The target is a PemK-like, MazF-like toxin of a type II toxin-antitoxin system from Atribacteria.

Target sequence: MRVGDVVRWSNFPDPRYPQPIDKARWFICLGKSSSITPPVFFYIHTTTTQIQKFQPGGPRENHPHLIFNAGEFGFEETCIIDCTEDFYSYSESDINRNASNIEIKGKLDKSTLIAIYNMINESSNIPKATKRIIRESLGLIGITGLKQPK

Starting nanobody, numbered sequentially: DVQLVESGGGLVQAGGSLRLSCAASGFTFSNSYMYWGRQAPGKGREWVSGINAGSGSTAYASSVKGRFTISRDNAKNTLYLQMNNLKPEDTALYYCAKSRGRGGYPPVVDDDDYWGQGTQVTVSS

All structures and effects described here were computed, and none was confirmed by experiment.

The first candidate made the edits N31R and G104I in the binder. N31, in CDR1, had rested on target P15, while G104, in CDR3, grazed target S89 and Y90. Predicted affinity fell, and the starting design remained the parent. The candidate could not be placed reliably on the target, so no contacts explained the loss.

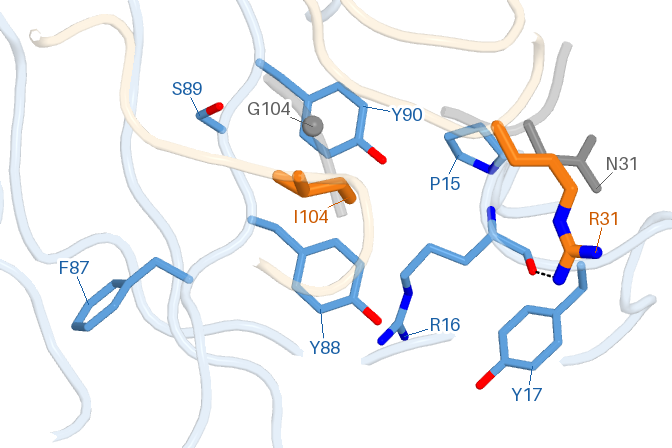
N31R and G104I near target P15, S89 and Y90, with old side chains gray, new ones orange and target residues blue. These views use one predicted model apiece and draw its polar contacts as dashes; the description keeps to bonds found in a majority of the models.

Next came N52W in CDR2 and P107G in CDR3. N52 had hydrogen-bonded to target D94, and P107 had lain against target I36, V40 and F42. The pair was predicted to improve binding, and this candidate became the parent. W52 spread over target V40, S89, Y90 and S91 and hydrogen-bonded to the side chain and backbone of S89, whereas G107 only brushed target I36. Binder R102 gained a salt bridge to target E85, binder Y105 reached target F42, and a backbone hydrogen bond to target S89 passed from binder Y105 to G104. The indole, a broad ring with a hydrogen-bond donor, probably suited this partly polar patch, though glycine may also have let CDR3 resettle.

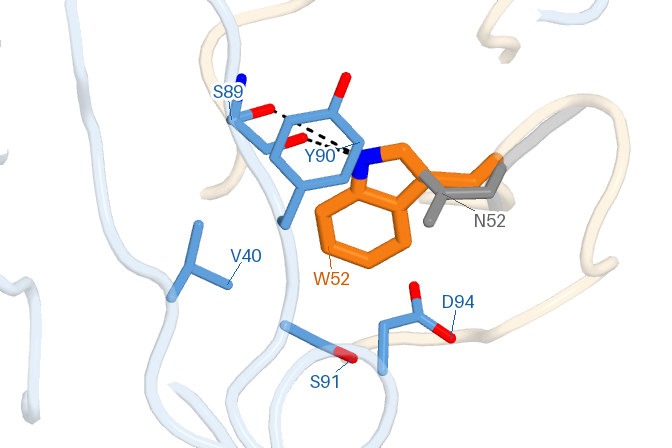
N52W among target V40, S89, Y90, S91 and D94.

W52T and S57Q then replaced that tryptophan and a CDR2 serine that hydrogen-bonded to target D94 and R97. Predicted affinity fell sharply, and no dependable binding mode emerged. Threonine presumably could not cover the tryptophan's patch, and glutamine may have been too long to keep the serine's bonds.

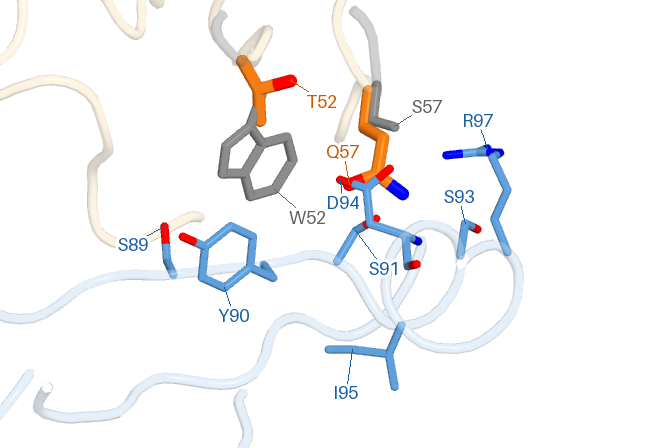
W52T and S57Q, laid onto the parent's pose, near target S89, Y90, S91, D94 and R97.

A CDR3 candidate combined R102S, Y105L and P106W. R102 had paired with target E85, and P106 had touched target V40. Y105 had nestled against target F42, F87, P127 and T130, hydrogen-bonding to the F87 backbone. These edits were predicted to impair binding severely. The complex was too uncertain to interpret, but losing a salt bridge, an aromatic ring and a proline's rigidity together was a plausible cause.

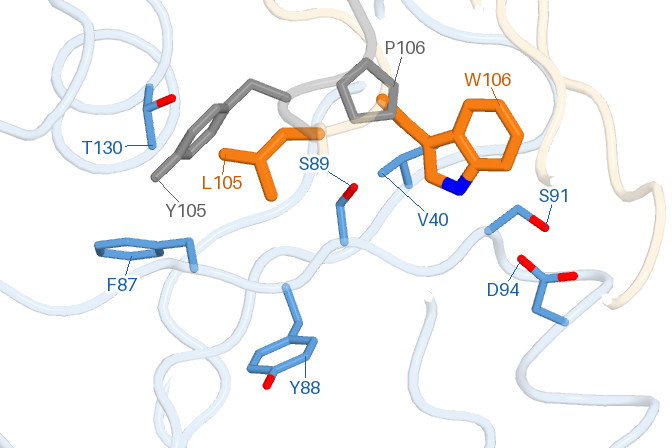
Y105L and P106W near target V40, F87, S89 and T130.

S55E, P106L and G107L altered the proline on target V40 and two lightly engaged residues, S55 by target D94 and G107 by target I36. Predicted affinity dropped steeply, with no trustworthy placement. Glutamate may have been repelled by target D94, or the leucines may have reshaped CDR3.

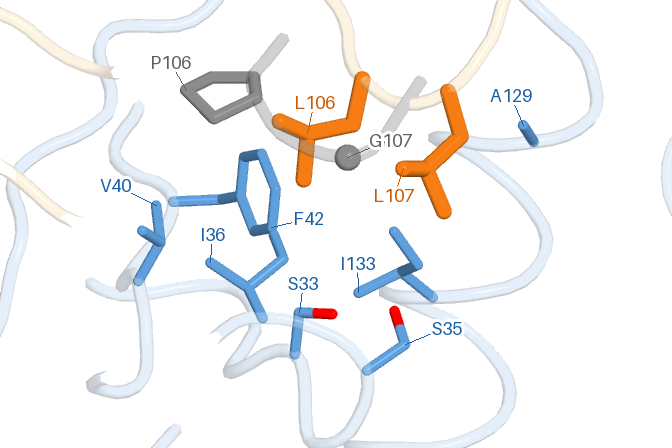
P106L and G107L near target I36, V40 and F42.

G103I and G104H put side chains on adjacent CDR3 glycines. G103 had skimmed target F87, and the G104 backbone had hydrogen-bonded to target S89. The result was a large fall in predicted affinity and an ill-defined complex. A branched residue at 103 may have strained the loop, though neither edit was tested alone.

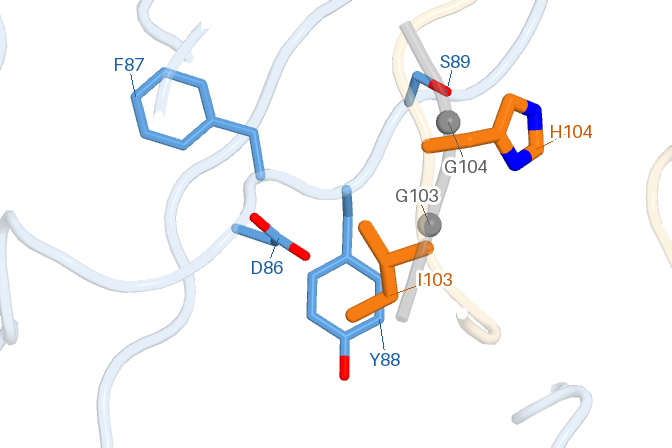
G103I and G104H beside target D86, F87, Y88 and S89.

A59P and D110L changed a CDR2 alanine at the edge of target I36, T37 and P38, and a CDR3 aspartate leaning on target P127. Binding was predicted to be badly impaired. No reliable structure showed why, but proline could have disturbed neighbouring binder Y60, whose backbone paired with that of target T37.

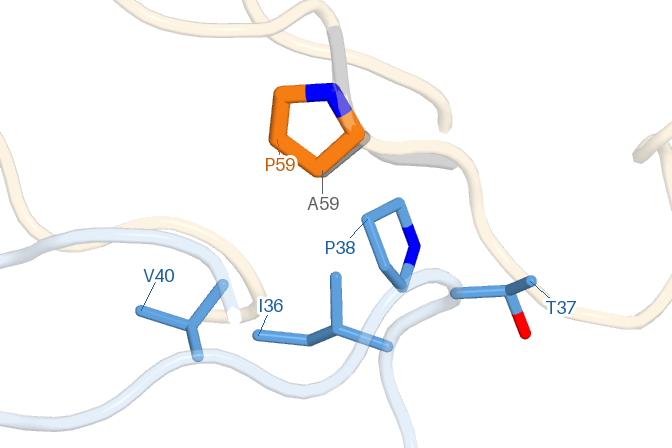
A59P beside target I36, T37, P38 and V40.

N31V, A53L and R100T made one edit in each CDR. The old contacts were faint: N31 with target P15 and R16, A53 with target P15, and R100 with target S124 and N125. Predicted affinity fell far below the parent's, and the binder's position became uncertain. Such light contacts did not account for the loss.

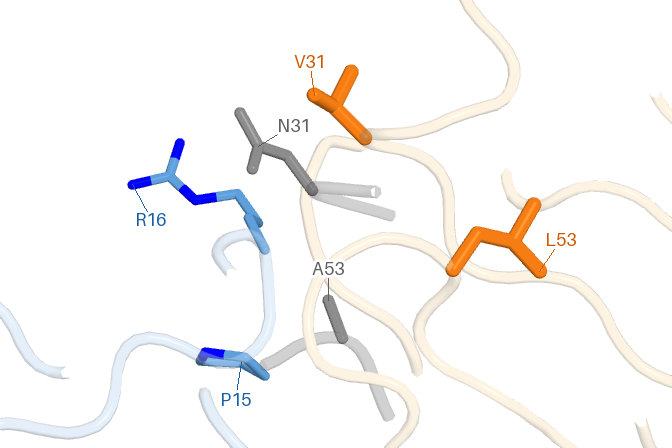
N31V and A53L near target P15 and R16.

S99P, Y105H and D112N all lay in CDR3. S99 and D112 had no lasting contact with the target, while Y105 sat among target F42, F87, P127 and T130. Predicted affinity rose greatly, and all three edits passed into the new parent. H105 kept the tyrosine's packing partners and exchanged its bond to the target F87 backbone for hydrogen bonds to target D86 and T130. A smaller ring with two nitrogens probably suited this aromatic site and its polar rim. P99 and N112 stayed clear of the target, but may have contributed through loop shape or charge.

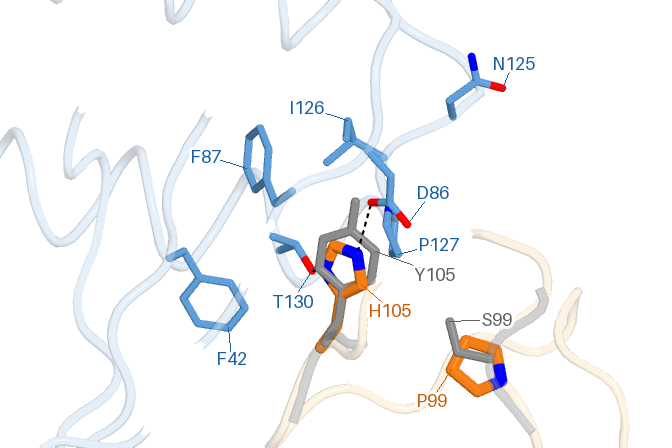
Y105H and S99P, with target F42, D86, F87, P127 and T130.

G104Y and H105A replaced the glycine bonded to target S89 and the histidine bonded to target D86 and T130. Together they were predicted to impair binding strongly, and no convincing complex formed. Alanine would have vacated the histidine's site, which seemed the likelier cause.

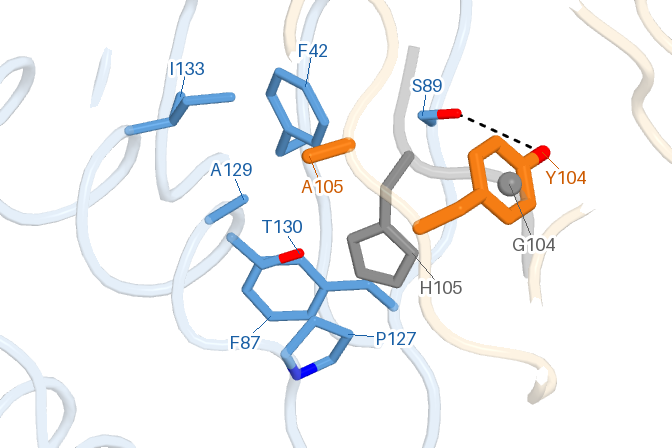
H105A and G104Y near target F42, F87, S89, P127 and T130.

G101A and G103A each added a methyl group near target D86, which G101 had grazed and G103 had hydrogen-bonded through its backbone. Predicted affinity fell. A103 kept that bond, but A101 made no steady contact, and binder R102 lost its own backbone bond to target D86. The loop may have needed glycine's flexibility to align its backbone with that aspartate.

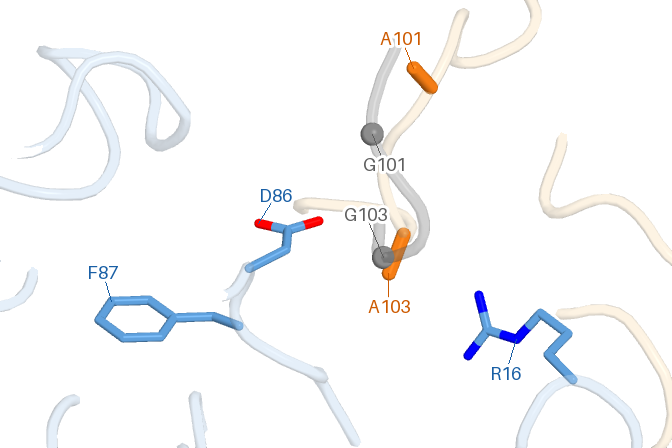
G103A and G101A near target R16, D86 and F87.

Another candidate carried A59S, G103R and G104N. A59 had lightly met target I36, T37, P38 and V40, and the glycine backbones had bonded to target D86 and S89, respectively. Predicted affinity declined markedly. S59 remained peripheral, R103 formed a salt bridge with target D86 and bonded to the target N125 backbone, and N104 added hydrogen bonds to target S89. However, binder W52 lost a bond to that serine, and binder R102 left target E85 and lay near the like-charged target R16. The new contacts apparently displaced more valuable ones.

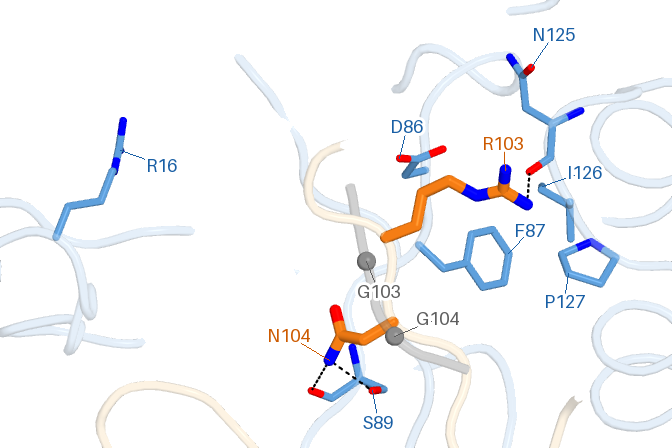
G103R and G104N among target R16, D86, S89 and N125.

G54I, S57N and D110E followed. G54 had brushed target P15, S57 had bonded to target D94 and R97, and D110 had rested on target P127. The combination was predicted to impair binding heavily and left the docking unresolved. Even the two conservative edits added bulk, which these contacts may not have accommodated.

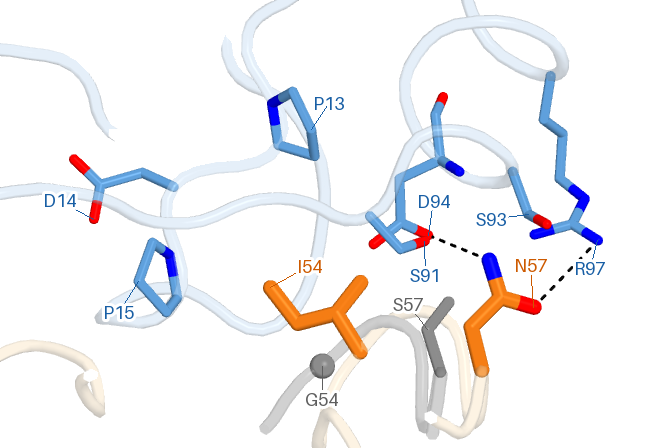
S57N and G54I near target P15, D94 and R97.

S57I and H105M put nonpolar side chains where serine had bonded to target D94 and R97, and histidine to target D86 and T130. Predicted affinity plunged, with no credible arrangement of the chains. Neither replacement could reproduce those side-chain hydrogen bonds, a likely reason for the loss.

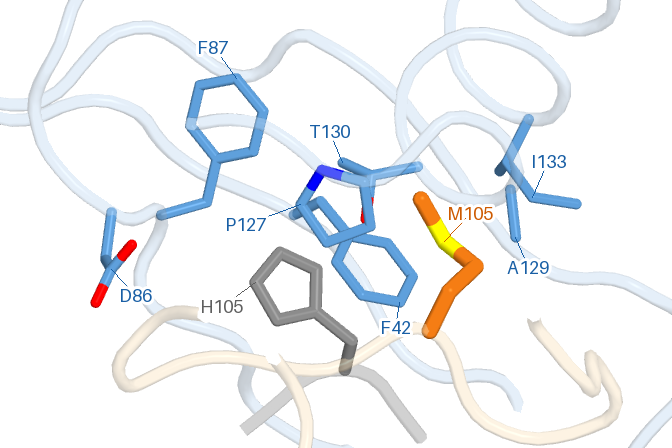
H105M among target F42, D86, F87, P127 and T130.

N31S, G104W and G107P changed the asparagine lying on target R16, the glycine bonded to target S89 and the glycine near target I36. Predicted affinity was essentially unchanged, and the parent was kept. S31 bonded to the target P15 backbone, W104 kept its backbone bond to target S89 and added another, and P107 settled on target I36. Against this, binder W52 lost a bond to target S89, binder P106 left target F42, and binder R102 lost its bond to target D86 and approached target R16. Gains and losses seemed to cancel, and position 104 could evidently hold a large residue in this setting.

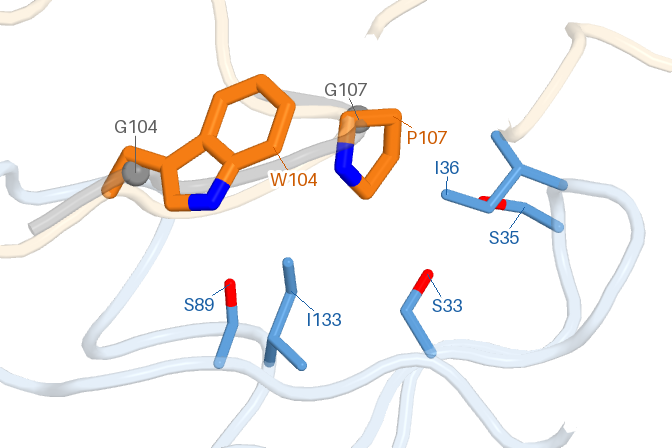
G104W and G107P near target S35, I36 and S89.

The best design overall carried N52W, S99P, Y105H, P107G and D112N. Its interface was modelled with confidence, and its predicted affinity was far above that of the start.

Final sequence: DVQLVESGGGLVQAGGSLRLSCAASGFTFSNSYMYWGRQAPGKGREWVSGIWAGSGSTAYASSVKGRFTISRDNAKNTLYLQMNNLKPEDTALYYCAKPRGRGGHPGVVDDNDYWGQGTQVTVSS

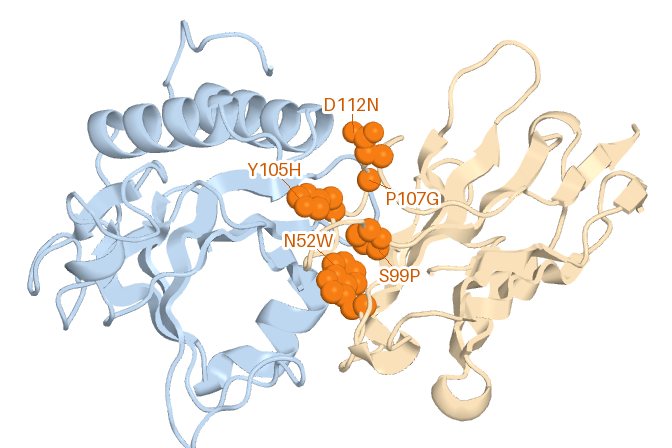
The final complex, with the target pale blue, the binder pale orange and side chains that differ from the start as orange spheres.

The predictions favored a binder with tryptophan at 52, covering target V40 and S89 to S91, and histidine at 105, packing against target F42, F87 and P127 while bonding to target D86 and T130. Around these they favored a small serine at 57 for target D94 and R97, arginine at 102 for target E85, and proline at 106 for target V40 and F42, with glycines at 101 and 103 beside target D86. Since edits always came in groups, each preference remained an inference. Binder positions 31, 104 and 107 tolerated one joint change without gain. The predictions disfavored removing the rings at 52 or 105, enlarging 57 or 103, and adding polar contacts at the expense of the salt bridge to target E85.